The starting design is a 64-residue minibinder that lays a helix and a strand against a sheet of its target, a DUF2777 domain-containing protein from Bacillaceae.

Target: MYSSKRADLLLNQKRSYVIGLIEVTNEQYVIYDDMNDELHLLEEIQDNYLEILSPHGWKPGEWLGLGKVKTELGFTSLHCGDTVRIRKRLPIALDEMLKELRDETFMRLIRQLNSLSFSPFDCIYSYNHLLFLKNKVHKKGVSFYQFDNENTICGLQHHFERGVHCSDRFEFTTSLGERGLISSKY

Starting binder: GKSERRRKTRVVGTLTADFENAKGEKKRLTVPVEFKTSDPDKIPAIVASITYNFLKAVAFYASQ

The two are predicted to dock like this:
């Protein structure tokens, strides 16, 4: 679970939503993601949270099932062809790494990623080595993440240590030769 | 029911390096590689990025 501050930061990241059209077949409600030609089941969306496109912008709502949504203005129904958006999920490996970081390191990591024009929701490959070391007293290793923002690719190395002393070193390298570094010690 | 209209290409592999660090200790670094893409023309760039990142880590550990 993310704190309110971290949750707000993640909700405001670029490319953090899937946008699509409602399709209804045999009483099943799905979101058709035209950009990726994928279907998403409304019964499986995160926190039963979606937003519906209206003439006045995106309106937040709670999915109640059977086509019904509760908004701030009351209950409404979804219809085939309605435009909605839902939150993207982070890959589990990345999500667990972010949750394990101290607040300062988390904020620096996201800011550095954004400064290179990437969002954590751009992650296309993740390998979190720390998750495999949970039974160890002293944990040290490297984890790998790759991001694709539709223009360039960024590689991220996470060198970590957890024991009497804790440290994180994040090394960023983009396909355009941009570089970034975050180092934090405890 | 509704059928899938487009399929993503799944890429699966493993990167392994055996090396000797500065202390003469034999080391092995292994990571799984798995990702999906709807654009197969991106595969070389994605794999190159993952491989480069992996080899940077090998160089780091080899210098230890």
């Amino acid at each position: 679970m993310y704190s309110s501050k971290r949750a707000d930061l993640l909700l405001n990241q670029k490319r953090s939503y899937v946008i699509g059209l409602i399709e209804v077949t045999n009483e099943q409600y799905v979101i058709y993601d035209d950009m990726n030609d994928e279907l998403h089941l409304l019964e499986e969306i995160q926190d039963n949270y979606l937003e519906i496109l209206s003439p006045h912008g995106w309106k937040p709502g709670e999915w109640l099932g059977l086509g019904k949504v509760k908004t701030e203005l009351g209950f409404t129904s979804l219809h085939c062809g309605d435009t909605v958006r839902i939150r993207k999920r982070l890959p589990i490996a990345l999500d667990e790494m972010l949750k394990e970081l101290r607040d300062e390191t988390f904020m620096r990591l996201i800011r550095q990623l954004n400064s290179l024009s990437f969002s954590p929701f751009d992650c296309i490959y993740s390998y979190n080595h720390l998750l495999f070391l949970k039974n160890k007293v002293h944990k040290k290793g490297v984890s790998f993440y790759q991001f694709d923002n539709e223009n360039t690719i960024c590689g991220l190395q996470h060198h970590f240590e957890r024991g009497v002393h804790c440290s994180d070193r994040f090394e960023f390298t983009t396909s355009l030769g941009e570089r970034g570094l975050i180092s934090s010690k405890y | 029911g509704k059928s899938e209209r487009r399929r993503k290409t799944r890429v699966v592999g493993t990167l392994t390096a055996d090396f000797e660090n500065a202390k003469g200790e034999k080391k092995r670094l292994t990571v799984p590689v798995e990702f999906k893409t709807s654009d197969p023309d991106k595969i070389p760039a994605i794999v190159a990025s993952i491989t480069y990142n992996f080899l940077k880590a090998v160089a780091f550990y080899a210098s230890q």

Along the binder's helix, K42 pairs with target D148, I46 and I50 cover target I124 and Y125, and N53 hydrogen-bonds to target Q157. Further on, K56 pairs with target E171, while A57 and Y61 rest against target V142. The binder's strand meets target Y125 and Y127, and its basic N-terminal loop reaches an acidic patch. All structures and binding outcomes here are computed, not measured.

The first mutant, R6Q+F54Q, looks like a large downgrade in silico. Binder R6 lay against target D37, whereas glutamine only brushes target M35. Position 54 grazes target F144 either way. The binder shifts and its K8 loses a salt bridge to target E38. Lost charge or a less hydrophobic helix could be responsible.

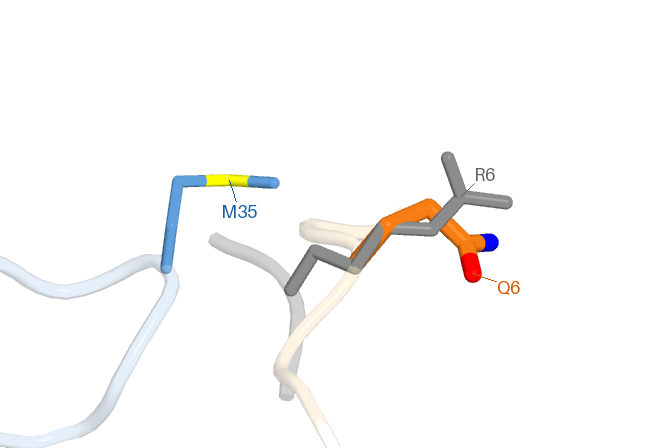
R6Q near target M35, with the old binder overlaid on the new pose; in close-ups, old side chains are gray, new ones orange and target residues blue. Here and below, any dashes link polar atoms that lie close in one sampled model; the description keeps to bonds found in a majority of the models.

With E34Y+K42E, predicted binding deteriorates versus the starting design. Binder position 34 stays marginal, but the salt bridge from 42 to target D148 becomes a meeting of two negative charges, and the pose moves. Repulsion is the likely cause, though it is not tested alone.

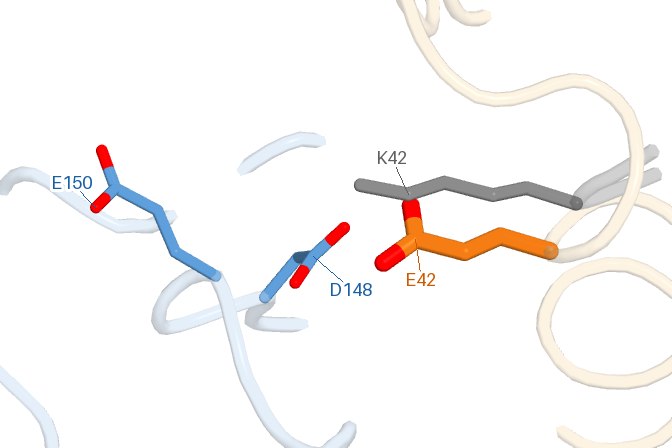
K42E with target D148 and E150.

The F54V+A57K pair severely compromises predicted affinity. The mutant cannot be placed reliably, so only the old contacts offer clues. Binder A57 sat against target V142 and F144, a greasy spot that probably suits a long, charged lysine poorly. Shrinking F54 may also matter.

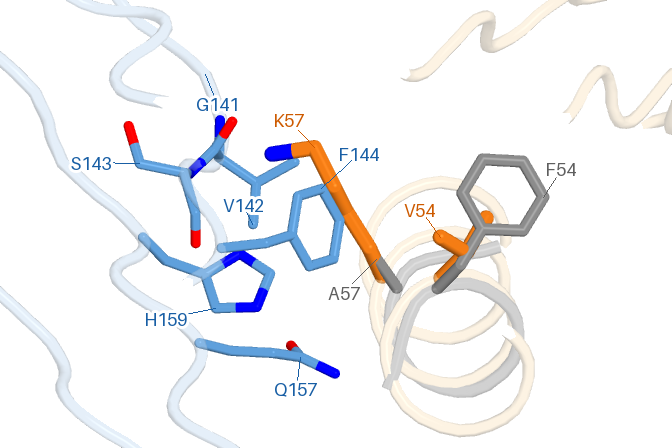
F54V+A57K overlaid on the earlier pose, with target V142, F144, Q157 and H159.

Next comes V33L+I50N, and the computed outcome is a steep decline, again without a trustworthy pose. Binder V33 only skimmed target Y125, but I50 nestled against both that ring and target Q146. A polar amide may be a poor replacement for that hydrophobic cover.

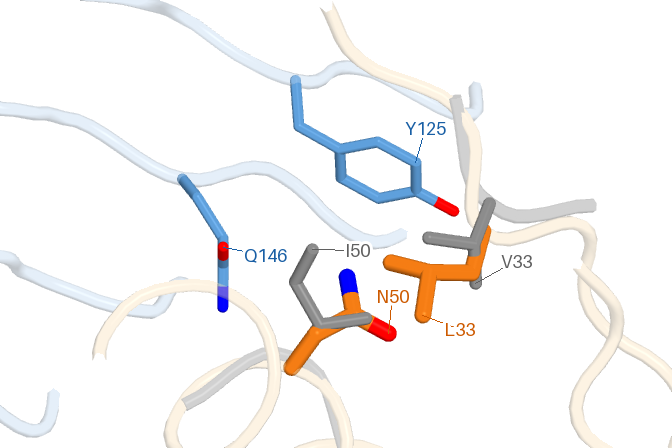
V33L+I50N with target Y125 and Q146.

When L29F+K56R is introduced, predicted binding improves, and this mutant becomes the current lead. Binder F29, like leucine, hardly reaches target V142. R56 keeps lysine's salt bridge to target E171 and hydrogen bond to target T173, still near the like-charged target R179. Some contacts elsewhere disappear, so the contacts do not explain the gain.

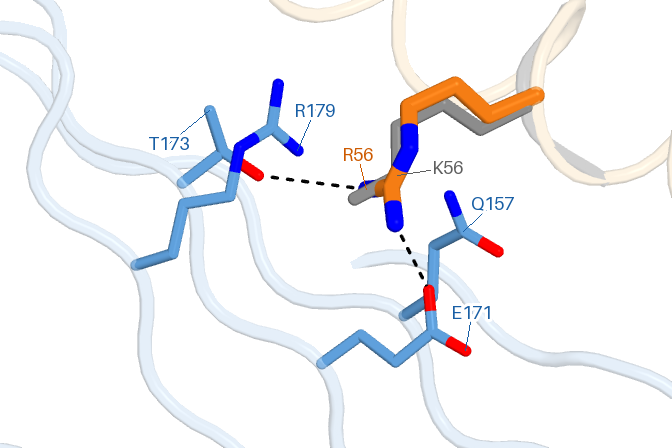
K56R with target Q157, E171, T173 and R179.

Checked in silico, K26R+E34R looks much worse than the current lead. Binder position 26 makes no lasting contact, while R34 now leans on target I124 and hydrogen-bonds to its backbone. However, the pose shifts and binder P32 loses its backbone bond to target Y125. A new contact may not repay a displaced strand.

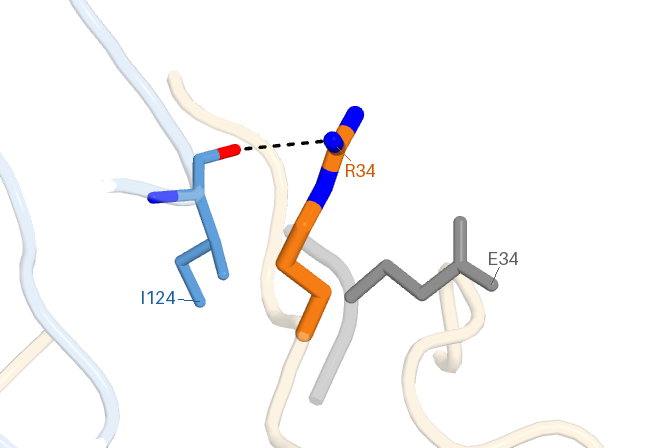
E34R beside target I124, with the old binder overlaid on the new pose.

For V12T+E34R, predicted binding holds about steady. Binder position 12 stays off the interface, and this time R34 only grazes target I124 and Y125, as glutamate did. Arginine here therefore need not disturb the pose.

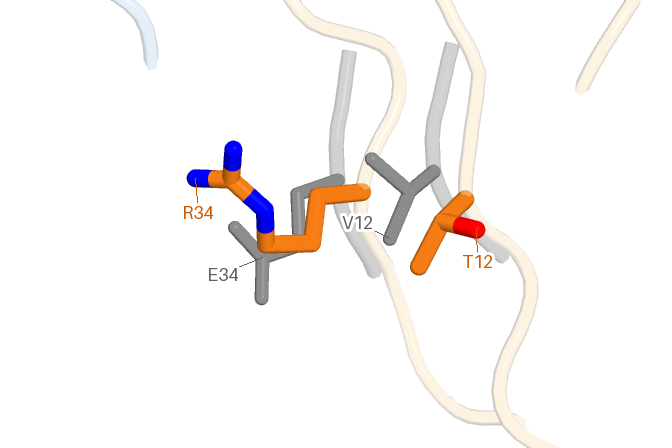
V12T+E34R, with no target residue close enough to draw.

The A45E+Y61F pair largely spares predicted affinity. Binder E45 reaches further than alanine, lying against target I153 and hydrogen-bonding to target S175. F61 keeps the contact with target V142 and adds target H129. Losses elsewhere, including binder S49's bond to target Q146, may offset these additions.

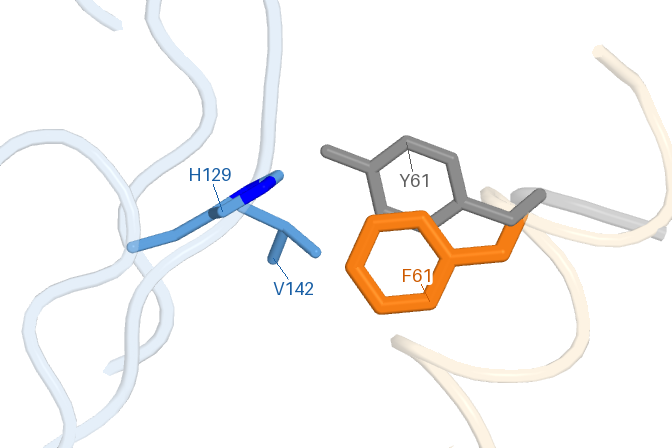
Y61F with target H129 and V142, the old binder overlaid on the new pose.

The next mutant is R7A+Y61F, and the modelled outcome is essentially no change. Binder R7 had only a glancing contact with target D37, which alanine gives up, and F61 still covers target V142. Neither the arginine nor the tyrosine hydroxyl seems essential in this lead.

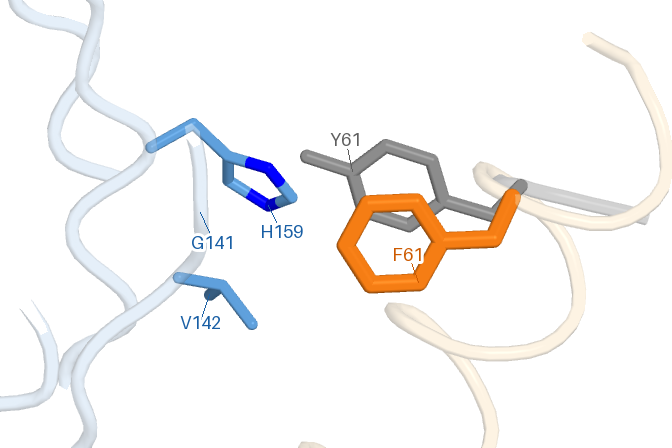
Y61F with target G141, V142 and H159.

When N53H+A59D enters the current lead, predicted binding strengthens, and both changes carry forward. Binder H53 retains asparagine's contacts with target F144 and G155 and its backbone bond to target Q157, and gains a further hydrogen bond to that glutamine. A polar ring plausibly suits a site offering both an aromatic surface and an amide. Position 59 has no stable target contact, but D59 could contribute indirectly.

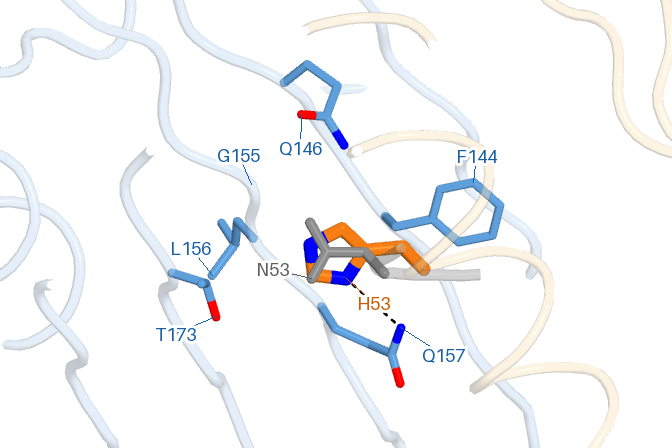
N53H with target F144, Q146, G155, L156, Q157 and T173.

In silico, G1S+E34R looks like a major downgrade. Binder position 1 stays clear of the target, and R34 merely skirts target I124 and I153. Yet the binder moves, again breaking its P32 backbone bond to target Y125. The changed residues' contacts do not explain why.

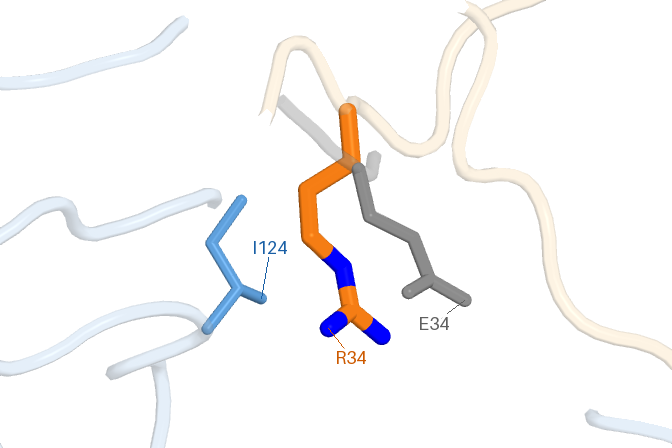
E34R near target I124, with the old binder overlaid on the new pose.

With K42P+F60V, predicted binding deteriorates sharply, and no dependable pose emerges. Binder K42 paired with target D148 and bonded to the backbone of target E150, while F60 spread across target K140, G141, V142 and H159. Proline removes the charge and may distort the helix, and valine offers much less surface. Either could be costly.

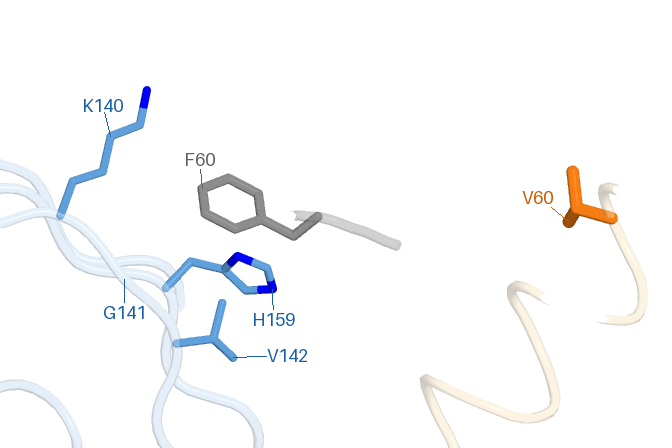
F60V overlaid on the earlier pose, with target K140, G141, V142 and H159.

Tried on the current lead, V12T+E34R again spares predicted affinity. Binder T12 stays away from the target, and R34 remains at the fringe of target I124 and Y125. The effect of E34R appears to depend on its companion change and whether the pose holds.

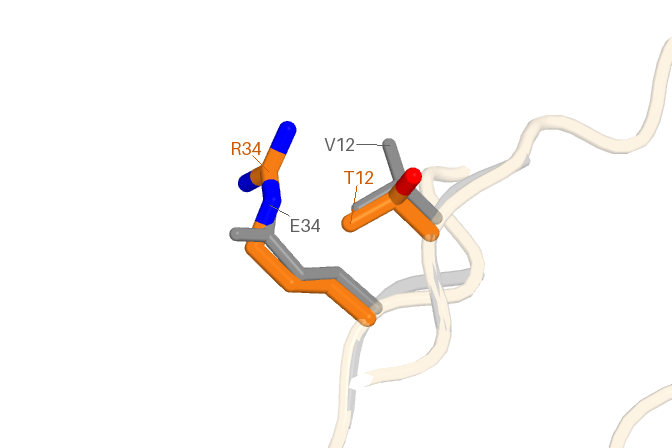
V12T+E34R, with no target residue within drawing range.

The binder next takes E34K+Y61K, and the predicted result is a large decline. In this lead, binder Y61 rested against target H129, G141 and V142, hydrogen-bonding to the histidine and the valine's backbone. Lysine gives all that up and only brushes target Y127. Binder K34 bonds to the backbone of target I124, but the pose shifts and binder P32 loses its backbone bond. Since phenylalanine was tolerated earlier, the missing ring is a reasonable suspect, though K34 may share the blame.

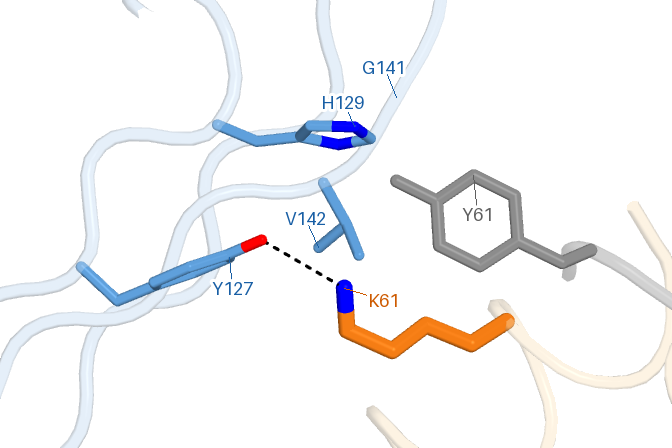
Y61K with target Y127, H129, G141 and V142.

When I46L+R56M is introduced, predicted binding weakens. Binder L46 covers target I124 and I153 just as isoleucine did. M56, however, loses the salt bridge to target E171 and scarcely meets target Q157, so the missing charge is the likelier cause.

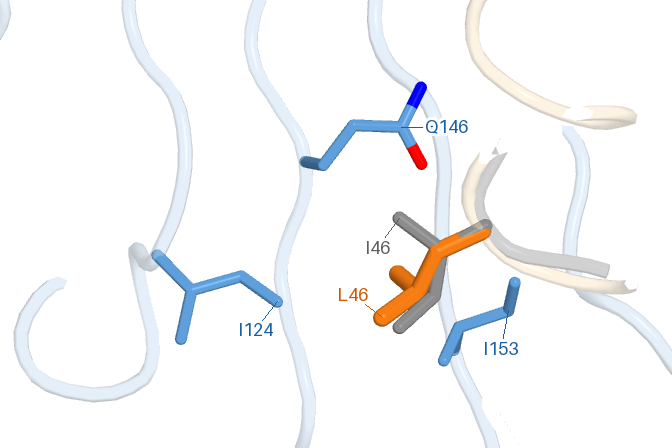
I46L with target I124, Q146 and I153.

The best design overall carries L29F+N53H+K56R+A59D. It is predicted to bind far better than the start, with a confidently modelled interface.

Final binder: GKSERRRKTRVVGTLTADFENAKGEKKRFTVPVEFKTSDPDKIPAIVASITYHFLRAVDFYASQ

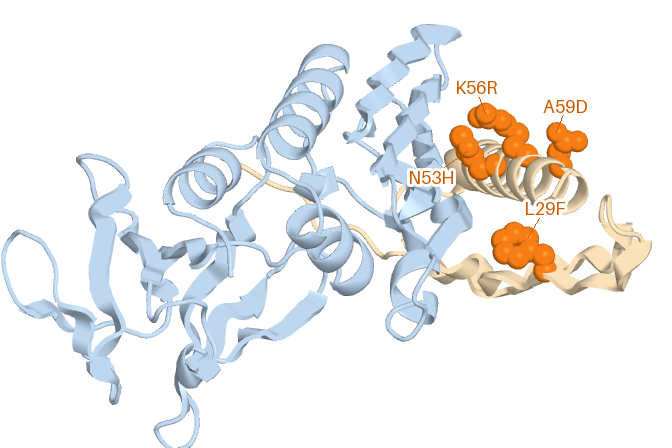
The final complex, with the target pale blue, the binder pale orange and side chains that differ from the start as orange spheres.

The predictions favor a binder helix with a hydrophobic face and well-placed positive charges: lysine at 42 for target D148, and arginine at 56 for target E171. Between them, they favor aliphatic side chains at 46 and 50, over target I124, I153 and Y125, and histidine at 53, by target F144 and Q157. Around target V142, they favor a small residue at 57 and aromatic rings at 60 and 61. On the binder's strand, F29 and V31 cover target Y127, and P32 holds the backbone bond to target Y125.

The modelled losses argue against acid or proline at binder 42, a polar residue at 50, a neutral one at 56, a small one at 60 and lysine at 57 or 61. They also caution against losing R6 or F54, while changing 34 never brings a predicted gain. Because every mutant carries paired changes, these preferences for individual positions remain inferences.